Target, a CoA-binding domain-containing protein: MKTLVIGATTNKERYAYKAIHSLVDKSHQVVAIGVKPGMALDVIIETEKLPFKGIDTVTLYINPKVQQEYYEYIVSLHPRRVIFNPGTENPEFYSILEKNNIQYEVACTLVLLATNQY

Starting nanobody, numbered sequentially: EVQLVESGGGLVQPGGSLTLSCAASGFTGTFDIVAWYRQAPGKKRELVAGIFSGGLAFYMDSVKGRFTISRDNAKNSVYLQMNSLRAEDTAVYYCAAFVFDTSPKSKIKVYWGQGTLVTVSS

Predicted complex (target, then binder):
Amino acid sequence: MKTLVIGATTNKERYAYKAIHSLVDKSHQVVAIGVKPGMALDVIIETEKLPFKGIDTVTLYINPKVQQEYYEYIVSLHPRRVIFNPGTENPEFYSILEKNNIQYEVACTLVLLATNQY
Amino acid sequence: EVQLVESGGGLVQPGGSLTLSCAASGFTGTFDIVAWYRQAPGKKRELVAGIFSGGLAFYMDSVKGRFTISRDNAKNSVYLQMNSLRAEDTAVYYCAAFVFDTSPKSKIKVYWGQGTLVTVSS
């Protein structure tokens, strides 16, 4: 399913990069937003909040403070779900998502992919 | 040959404690994540806790505050300290190790241990 990775990076040792690699390996469509432009595999890392369409899943690799800048944007995408990876947990954002009828999971995207639970 | 060997399971009364251990051998790198799963009779295997190579831990909601996962890199081992045990914690506990290699054509590797039984009963 089409996945937006927020917090994307070209650094292969970062878990956001590994997530993009695993998503592509599992034949998911991937779009990515990060602080620096670049490419992770064949996925372009955008630096602006583009109006991507058809996003099923948003997976977060940004801390709760940075997430505050993304609340309205993510809600506007109206994904089926938002995944909060370890270290990104944000109860304030859970409340916002609930009010907008958007599901969320507190889970490790890489583990979900590795165990065929994504 | 990568092997994961769990130990530390047993019979314990409600409110008691156990420490599970997962010892790895046959792997020369570093696992990205080591996790504990559990499977109760008639139920699906579920994630209990995990720990990243850098030490960040994560837990399922029902065990937060009761269980602590830790790692000892010198012993190539991962531990699950289980406190305030409840009957619902009864299960076979499995260690799983994850490697997310980013080399071209690489695949995700998951290694599983054989499991250790934890029974919480009066």

All structures and binding outcomes below are computed estimates that await experimental testing.

## Variant 1

L56H/S103V/I108Y looks like a large step backward in predicted binding. In the starting template, binder L56 rests on target P86, I108 on target A114, and S103 grazes target H21. The variant cannot be placed reliably, so the cause is unclear, although tyrosine may be too bulky at position 108.

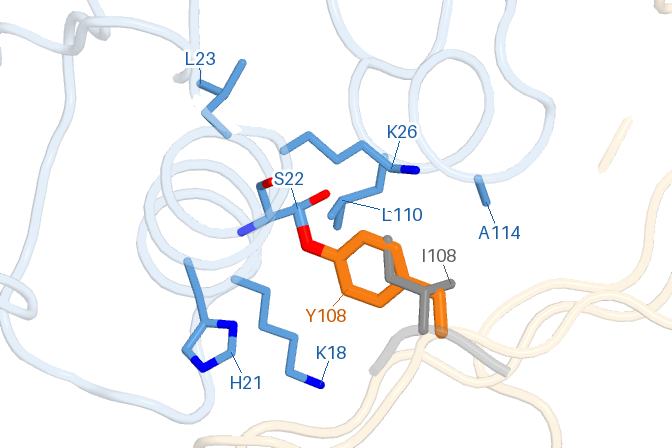
I108Y, with the old side chain in gray, the new one in orange and target residues, including H21, S22 and A114, in blue. The close-ups each come from a single predicted structure, whose polar contacts are dashed; the text follows the consensus of the predictions, so the two can differ.

## Variant 2

F98V/S106Q is predicted to perform far worse than the template. Binder F98 covers target V111, A114 and T115, whereas S106 only brushes target H21 and D25. No dependable pose emerges, but removing a large ring from a mostly nonpolar helical surface seems the likelier cause.

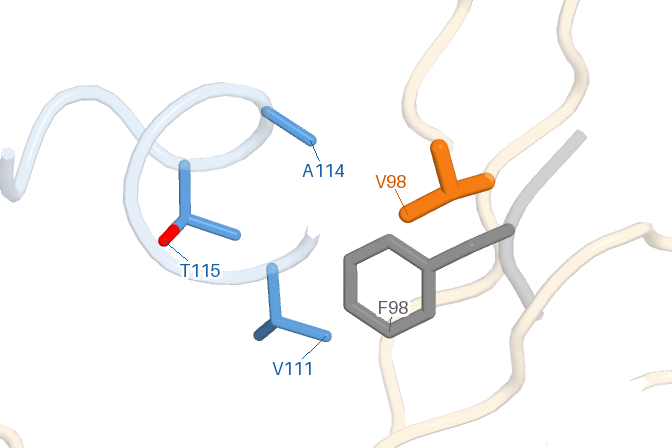
F98V beside target V111, A114 and T115.

## Variant 3

It would seem that D101G/P104R leaves predicted affinity higher. In CDR3, G101 forms a backbone hydrogen bond with target H21, which aspartate scarcely reached. R104 forms a salt bridge with target D42, where proline had no steady partner. Binder T102 trades packing for a backbone hydrogen bond at target Y17 and gains contact with target K12. Both loop flexibility and charge pairing may contribute. This variant becomes the template.

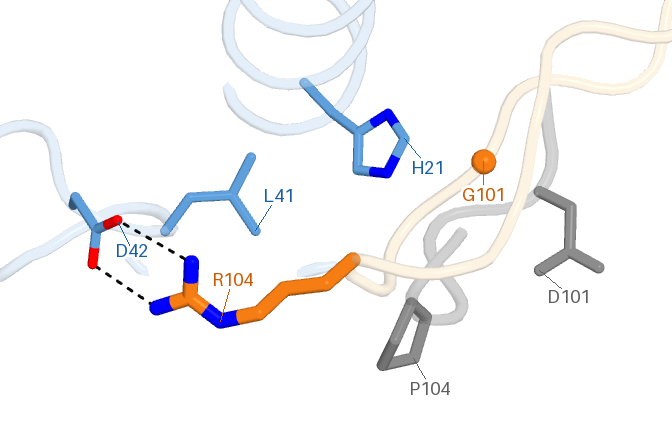
D101G/P104R with target H21, L41 and D42.

## Variant 4

Calculations indicate that F52W/T102Q/S106W strongly disfavors complex formation. In the template, F52 lies against target Y15 and P86, T102 engages target K12, Y17 and K18, and S106 skims target H21. All three side chains grow, so crowding is plausible, but there is no reliable pose to confirm it.

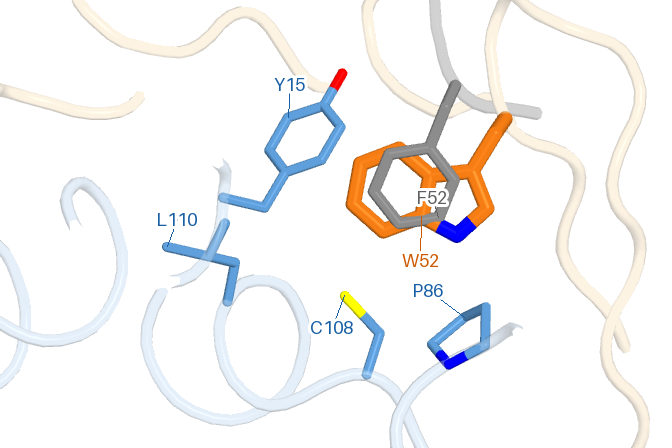
F52W among target Y15, P86, C108 and L110.

## Variant 5

F52L/T102D is expected to weaken the complex greatly. Binder L52 retains the contacts with target Y15 and P86. D102 still meets target K12 but loses threonine's packing against K18 and its backbone hydrogen bond with Y17. The site may need threonine's shape more than a negative charge, despite the nearby lysines, though losing the ring at 52 could also matter.

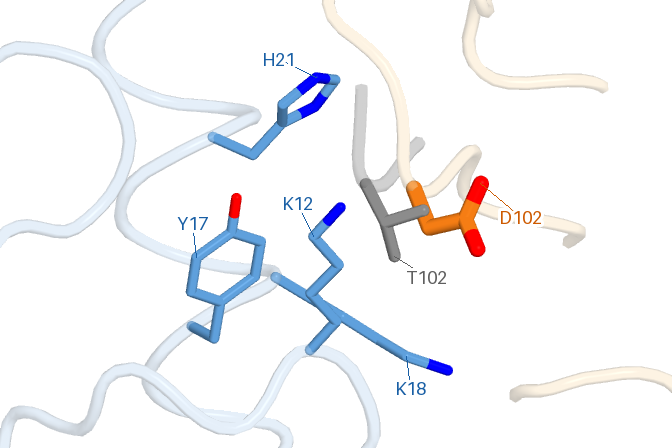
T102D with target K12, Y17, K18 and H21.

## Variant 6

For L56I/I108D against the template, the predicted advantage goes to the variant. Binder I108 lay against target S22 and A114, whereas D108 hydrogen bonds to S22, whose hydroxyl suits a polar partner. Binder S106 gains a backbone hydrogen bond with target H21, and V110 now covers target A114. These gains apparently outweigh the looser fit of I56 on target P86 and a lost hydrogen bond from binder S53 to target Y15. Both changes are carried forward.

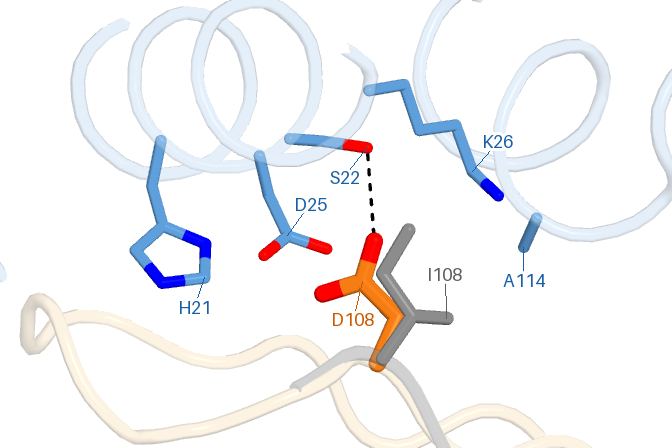
I108D with target H21, S22, D25, K26 and A114.

## Variant 7

F98Q/R104A/V110W looks like a major setback in modelled binding. It removes the ring covering target V111, A114 and T115, deletes the charge paired with target D42, and enlarges the valine beside target A114. Any of these could hurt, and the variant has no trustworthy pose to distinguish them.

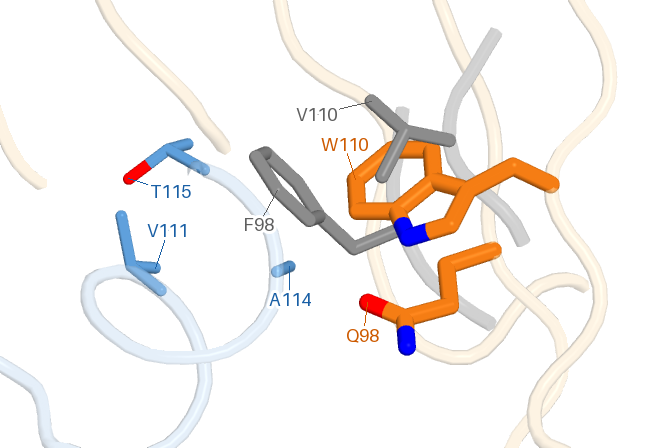
F98Q/V110W beside target V111, A114 and T115.

## Variant 8

Against the target, D32W/G101E is computed to perform far worse than the template. Binder W32 spreads over target E13, Y15 and K18 but forfeits the aspartate's salt bridge to K18. The backbone hydrogen bonds with target Y15 and H21 survive. The lost charge pair may be responsible, as may the loss of glycine's flexibility.

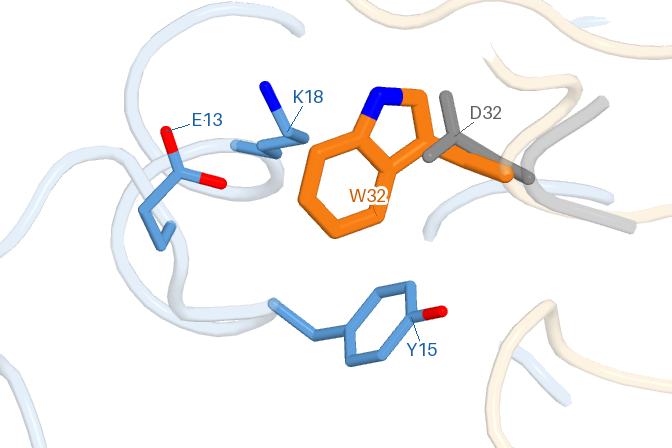
D32W with target E13, Y15 and K18.

## Variant 9

I33N/F58Y appears to leave predicted affinity lower. Binder I33 sits against target V111, which N33 hardly reaches, while Y58 keeps phenylalanine's contacts with target P86 and C108. A polar amide is a poor partner for valine, making position 33 the more likely source of the loss.

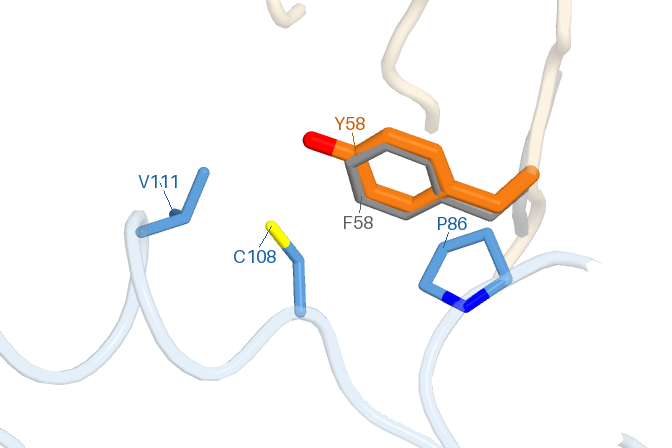
F58Y beside target P86, C108 and V111.

## Variant 10

By calculation, F58I/F98H disfavors complex formation. Binder I58 holds target P86 but releases C108. H98 only grazes target A114, where phenylalanine spanned V111, A114 and T115. Binder I33 and V110 also lose their contacts with this helix. Nonpolar coverage seems to shrink too much for new contacts from binder Y37 and F52 to compensate.

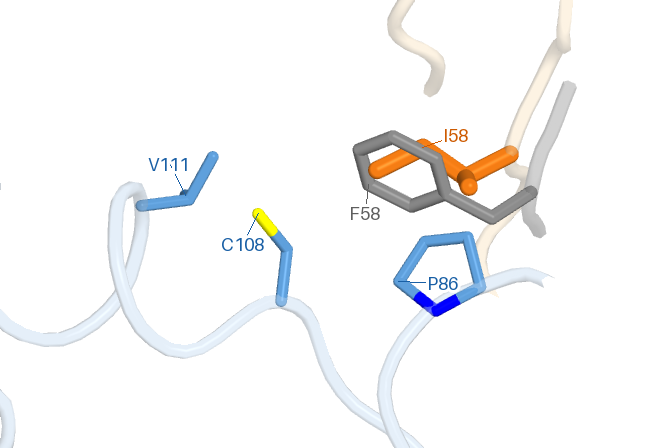
F58I beside target P86, C108 and V111.

## Variant 11

S53A/S103T/K105P is expected to leave binding about unchanged. Binder position 53 remains at the fringe of target Y15, and 105 has no lasting contact as either residue. Position 103 keeps its backbone hydrogen bond with target H21, which probably depends little on the side chain. The template is retained.

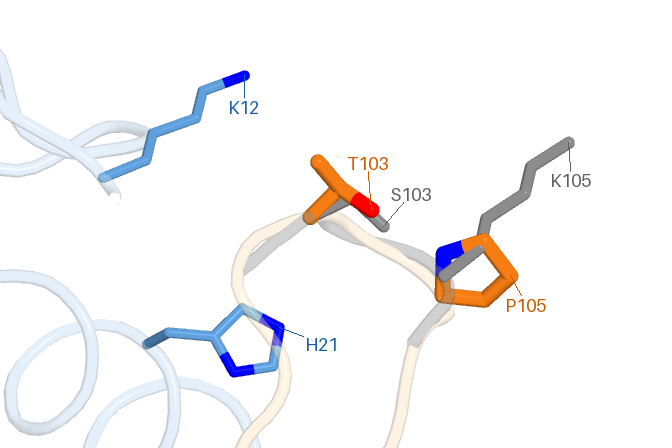
S103T/K105P with target K12 and H21.

## Variant 12

Between V34M/I56L/K107H and the template, predicted binding favors the variant. The restored binder L56 settles against target P86, which isoleucine only brushed. H107 stays against target D25, replacing lysine's salt bridge with a hydrogen bond. Position 34 has no steady target contact before or after. Recovered packing is a plausible explanation, though no change is tested alone. All three enter the template.

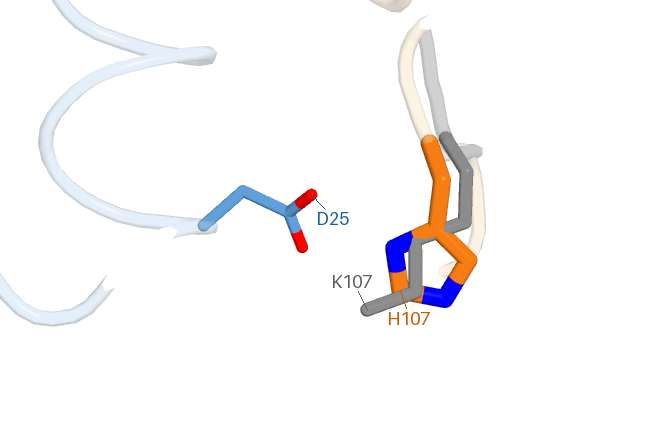
K107H beside target D25.

## Variant 13

F52Y/S53F looks like a wash in the predictions. Binder Y52 keeps target Y15 and P86 and adds C108, while F53, like serine, makes only glancing contact with target Y15. The similar ring at 52 presumably does the same job. Neither change is kept.

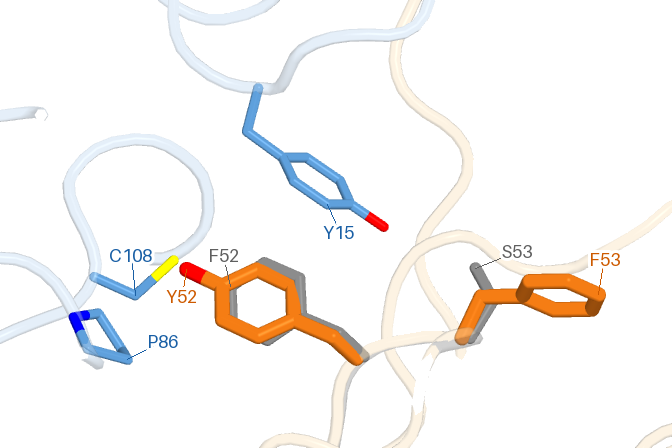
F52Y/S53F with target Y15, P86 and C108.

## Variant 14

D32V/F52W is predicted to perform far worse than the template. Binder V32 touches target K18 but loses the salt bridge, along with the packing and backbone hydrogen bond at target Y15. W52 keeps target Y15 but leaves P86, and binder T102 loses target K18. A missing charge and an oversized ring may both contribute.

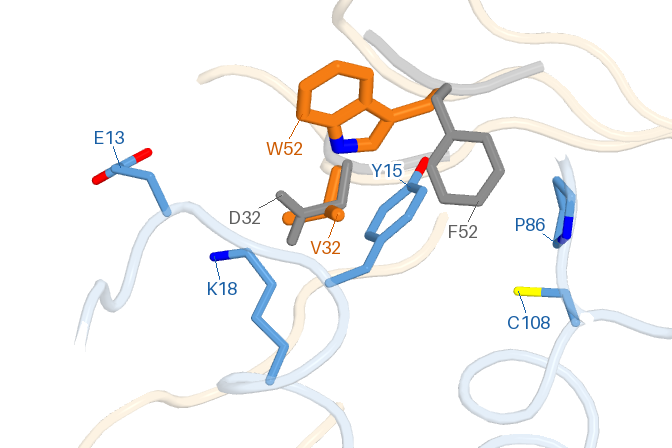
D32V/F52W with target E13, Y15, K18, P86 and C108.

## Variant 15

It would seem that S53V/F58W/H107K leaves computed affinity about where it was. Binder W58 adds target V111 to its contacts with P86 and C108, suggesting room for a larger ring. K107 replaces histidine's contacts at target D25 with a salt bridge, and V53 remains marginal to target Y15. The template stands.

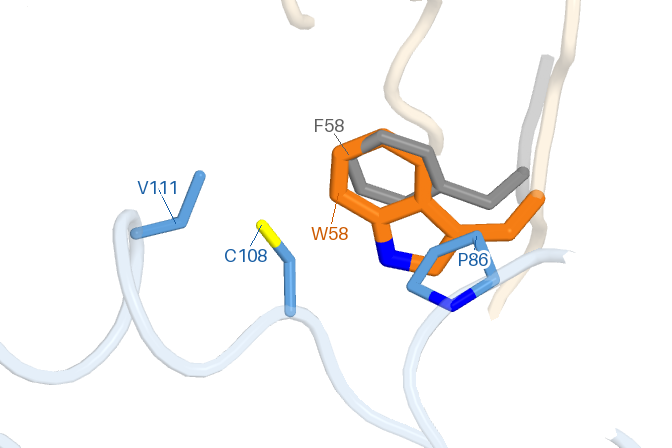
F58W beside target P86, C108 and V111.

## Variant 16

Calculations indicate that F58V/F100I strongly disfavors the complex. Binder V58 only skims target P86 and C108, which phenylalanine covered. I100 still meets target K18 and L110, but binder D32, F98 and T102 each lose some packing, despite gains elsewhere. Smaller branched side chains probably fill these sites less well than rings.

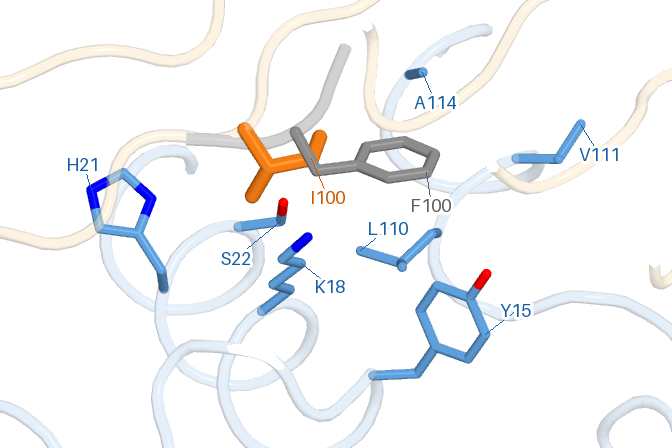
F100I among target residues including Y15, K18, L110 and V111.

## Variant 17

H107K/K109R is expected to leave binding essentially unchanged. Binder K107 stays against target D25, with a salt bridge in place of the hydrogen bond, and position 109 has no stable partner either way. Target D25 apparently accepts either histidine or lysine. The template is retained.

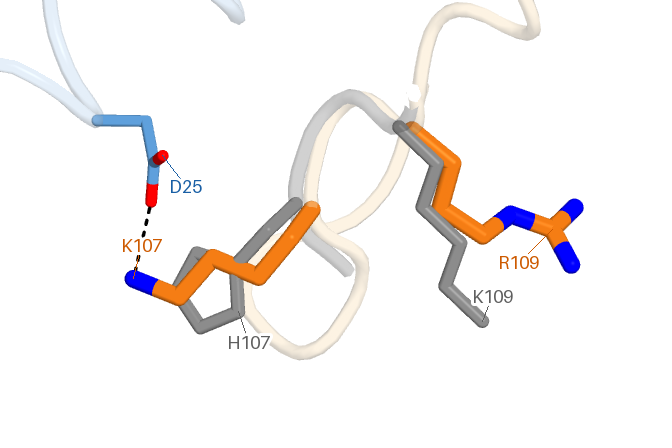
H107K/K109R with target D25.

## Final design

The best design is variant 12, which differs from the start by V34M/D101G/P104R/K107H/I108D. It is predicted to bind far better than the start, with a confidently modelled interface.

Final sequence: EVQLVESGGGLVQPGGSLTLSCAASGFTGTFDIMAWYRQAPGKKRELVAGIFSGGLAFYMDSVKGRFTISRDNAKNSVYLQMNSLRAEDTAVYYCAAFVFGTSRKSHDKVYWGQGTLVTVSS

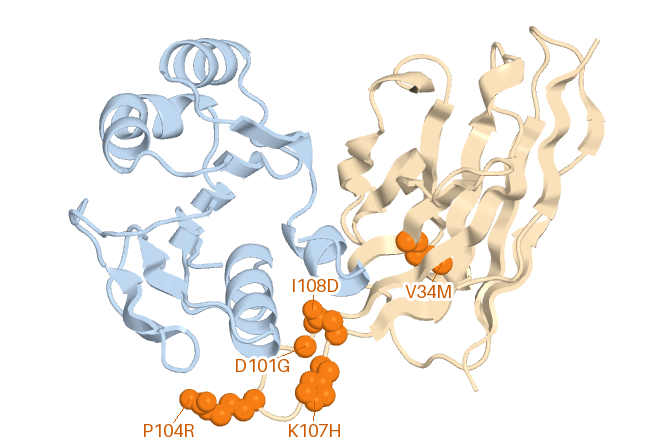
The final complex, with the target in pale blue, the binder in pale orange and side chains that differ from the start as orange spheres.

## What the target wants

The predictions favor a binder that covers the target's nonpolar surface with aromatic rings: F52 on Y15 and P86, F58 on P86 and C108, F98 on V111, A114 and T115, and F100 on K18 and L110. Binder I33, L56 and V110 add aliphatic packing. Tyrosine appears tolerated at 52, and tryptophan at 58.

Around this core, they favor matched polar partners: binder D32 for target K18, R104 for target D42, D108 for target S22, and histidine or lysine at 107 for target D25. Small CDR3 residues at 101, 102, 103 and 106 support backbone hydrogen bonds with target Y17 and H21. Binder positions 53, 105 and 109 accept the substitutions tried.

Variants are disfavored when they replace the core rings with smaller or nonaromatic side chains, remove the acid at 32, make 33 polar, replace T102, or put tryptophan at 52 or tyrosine at 108. Because every variant combines changes, these preferences for single positions remain inferences.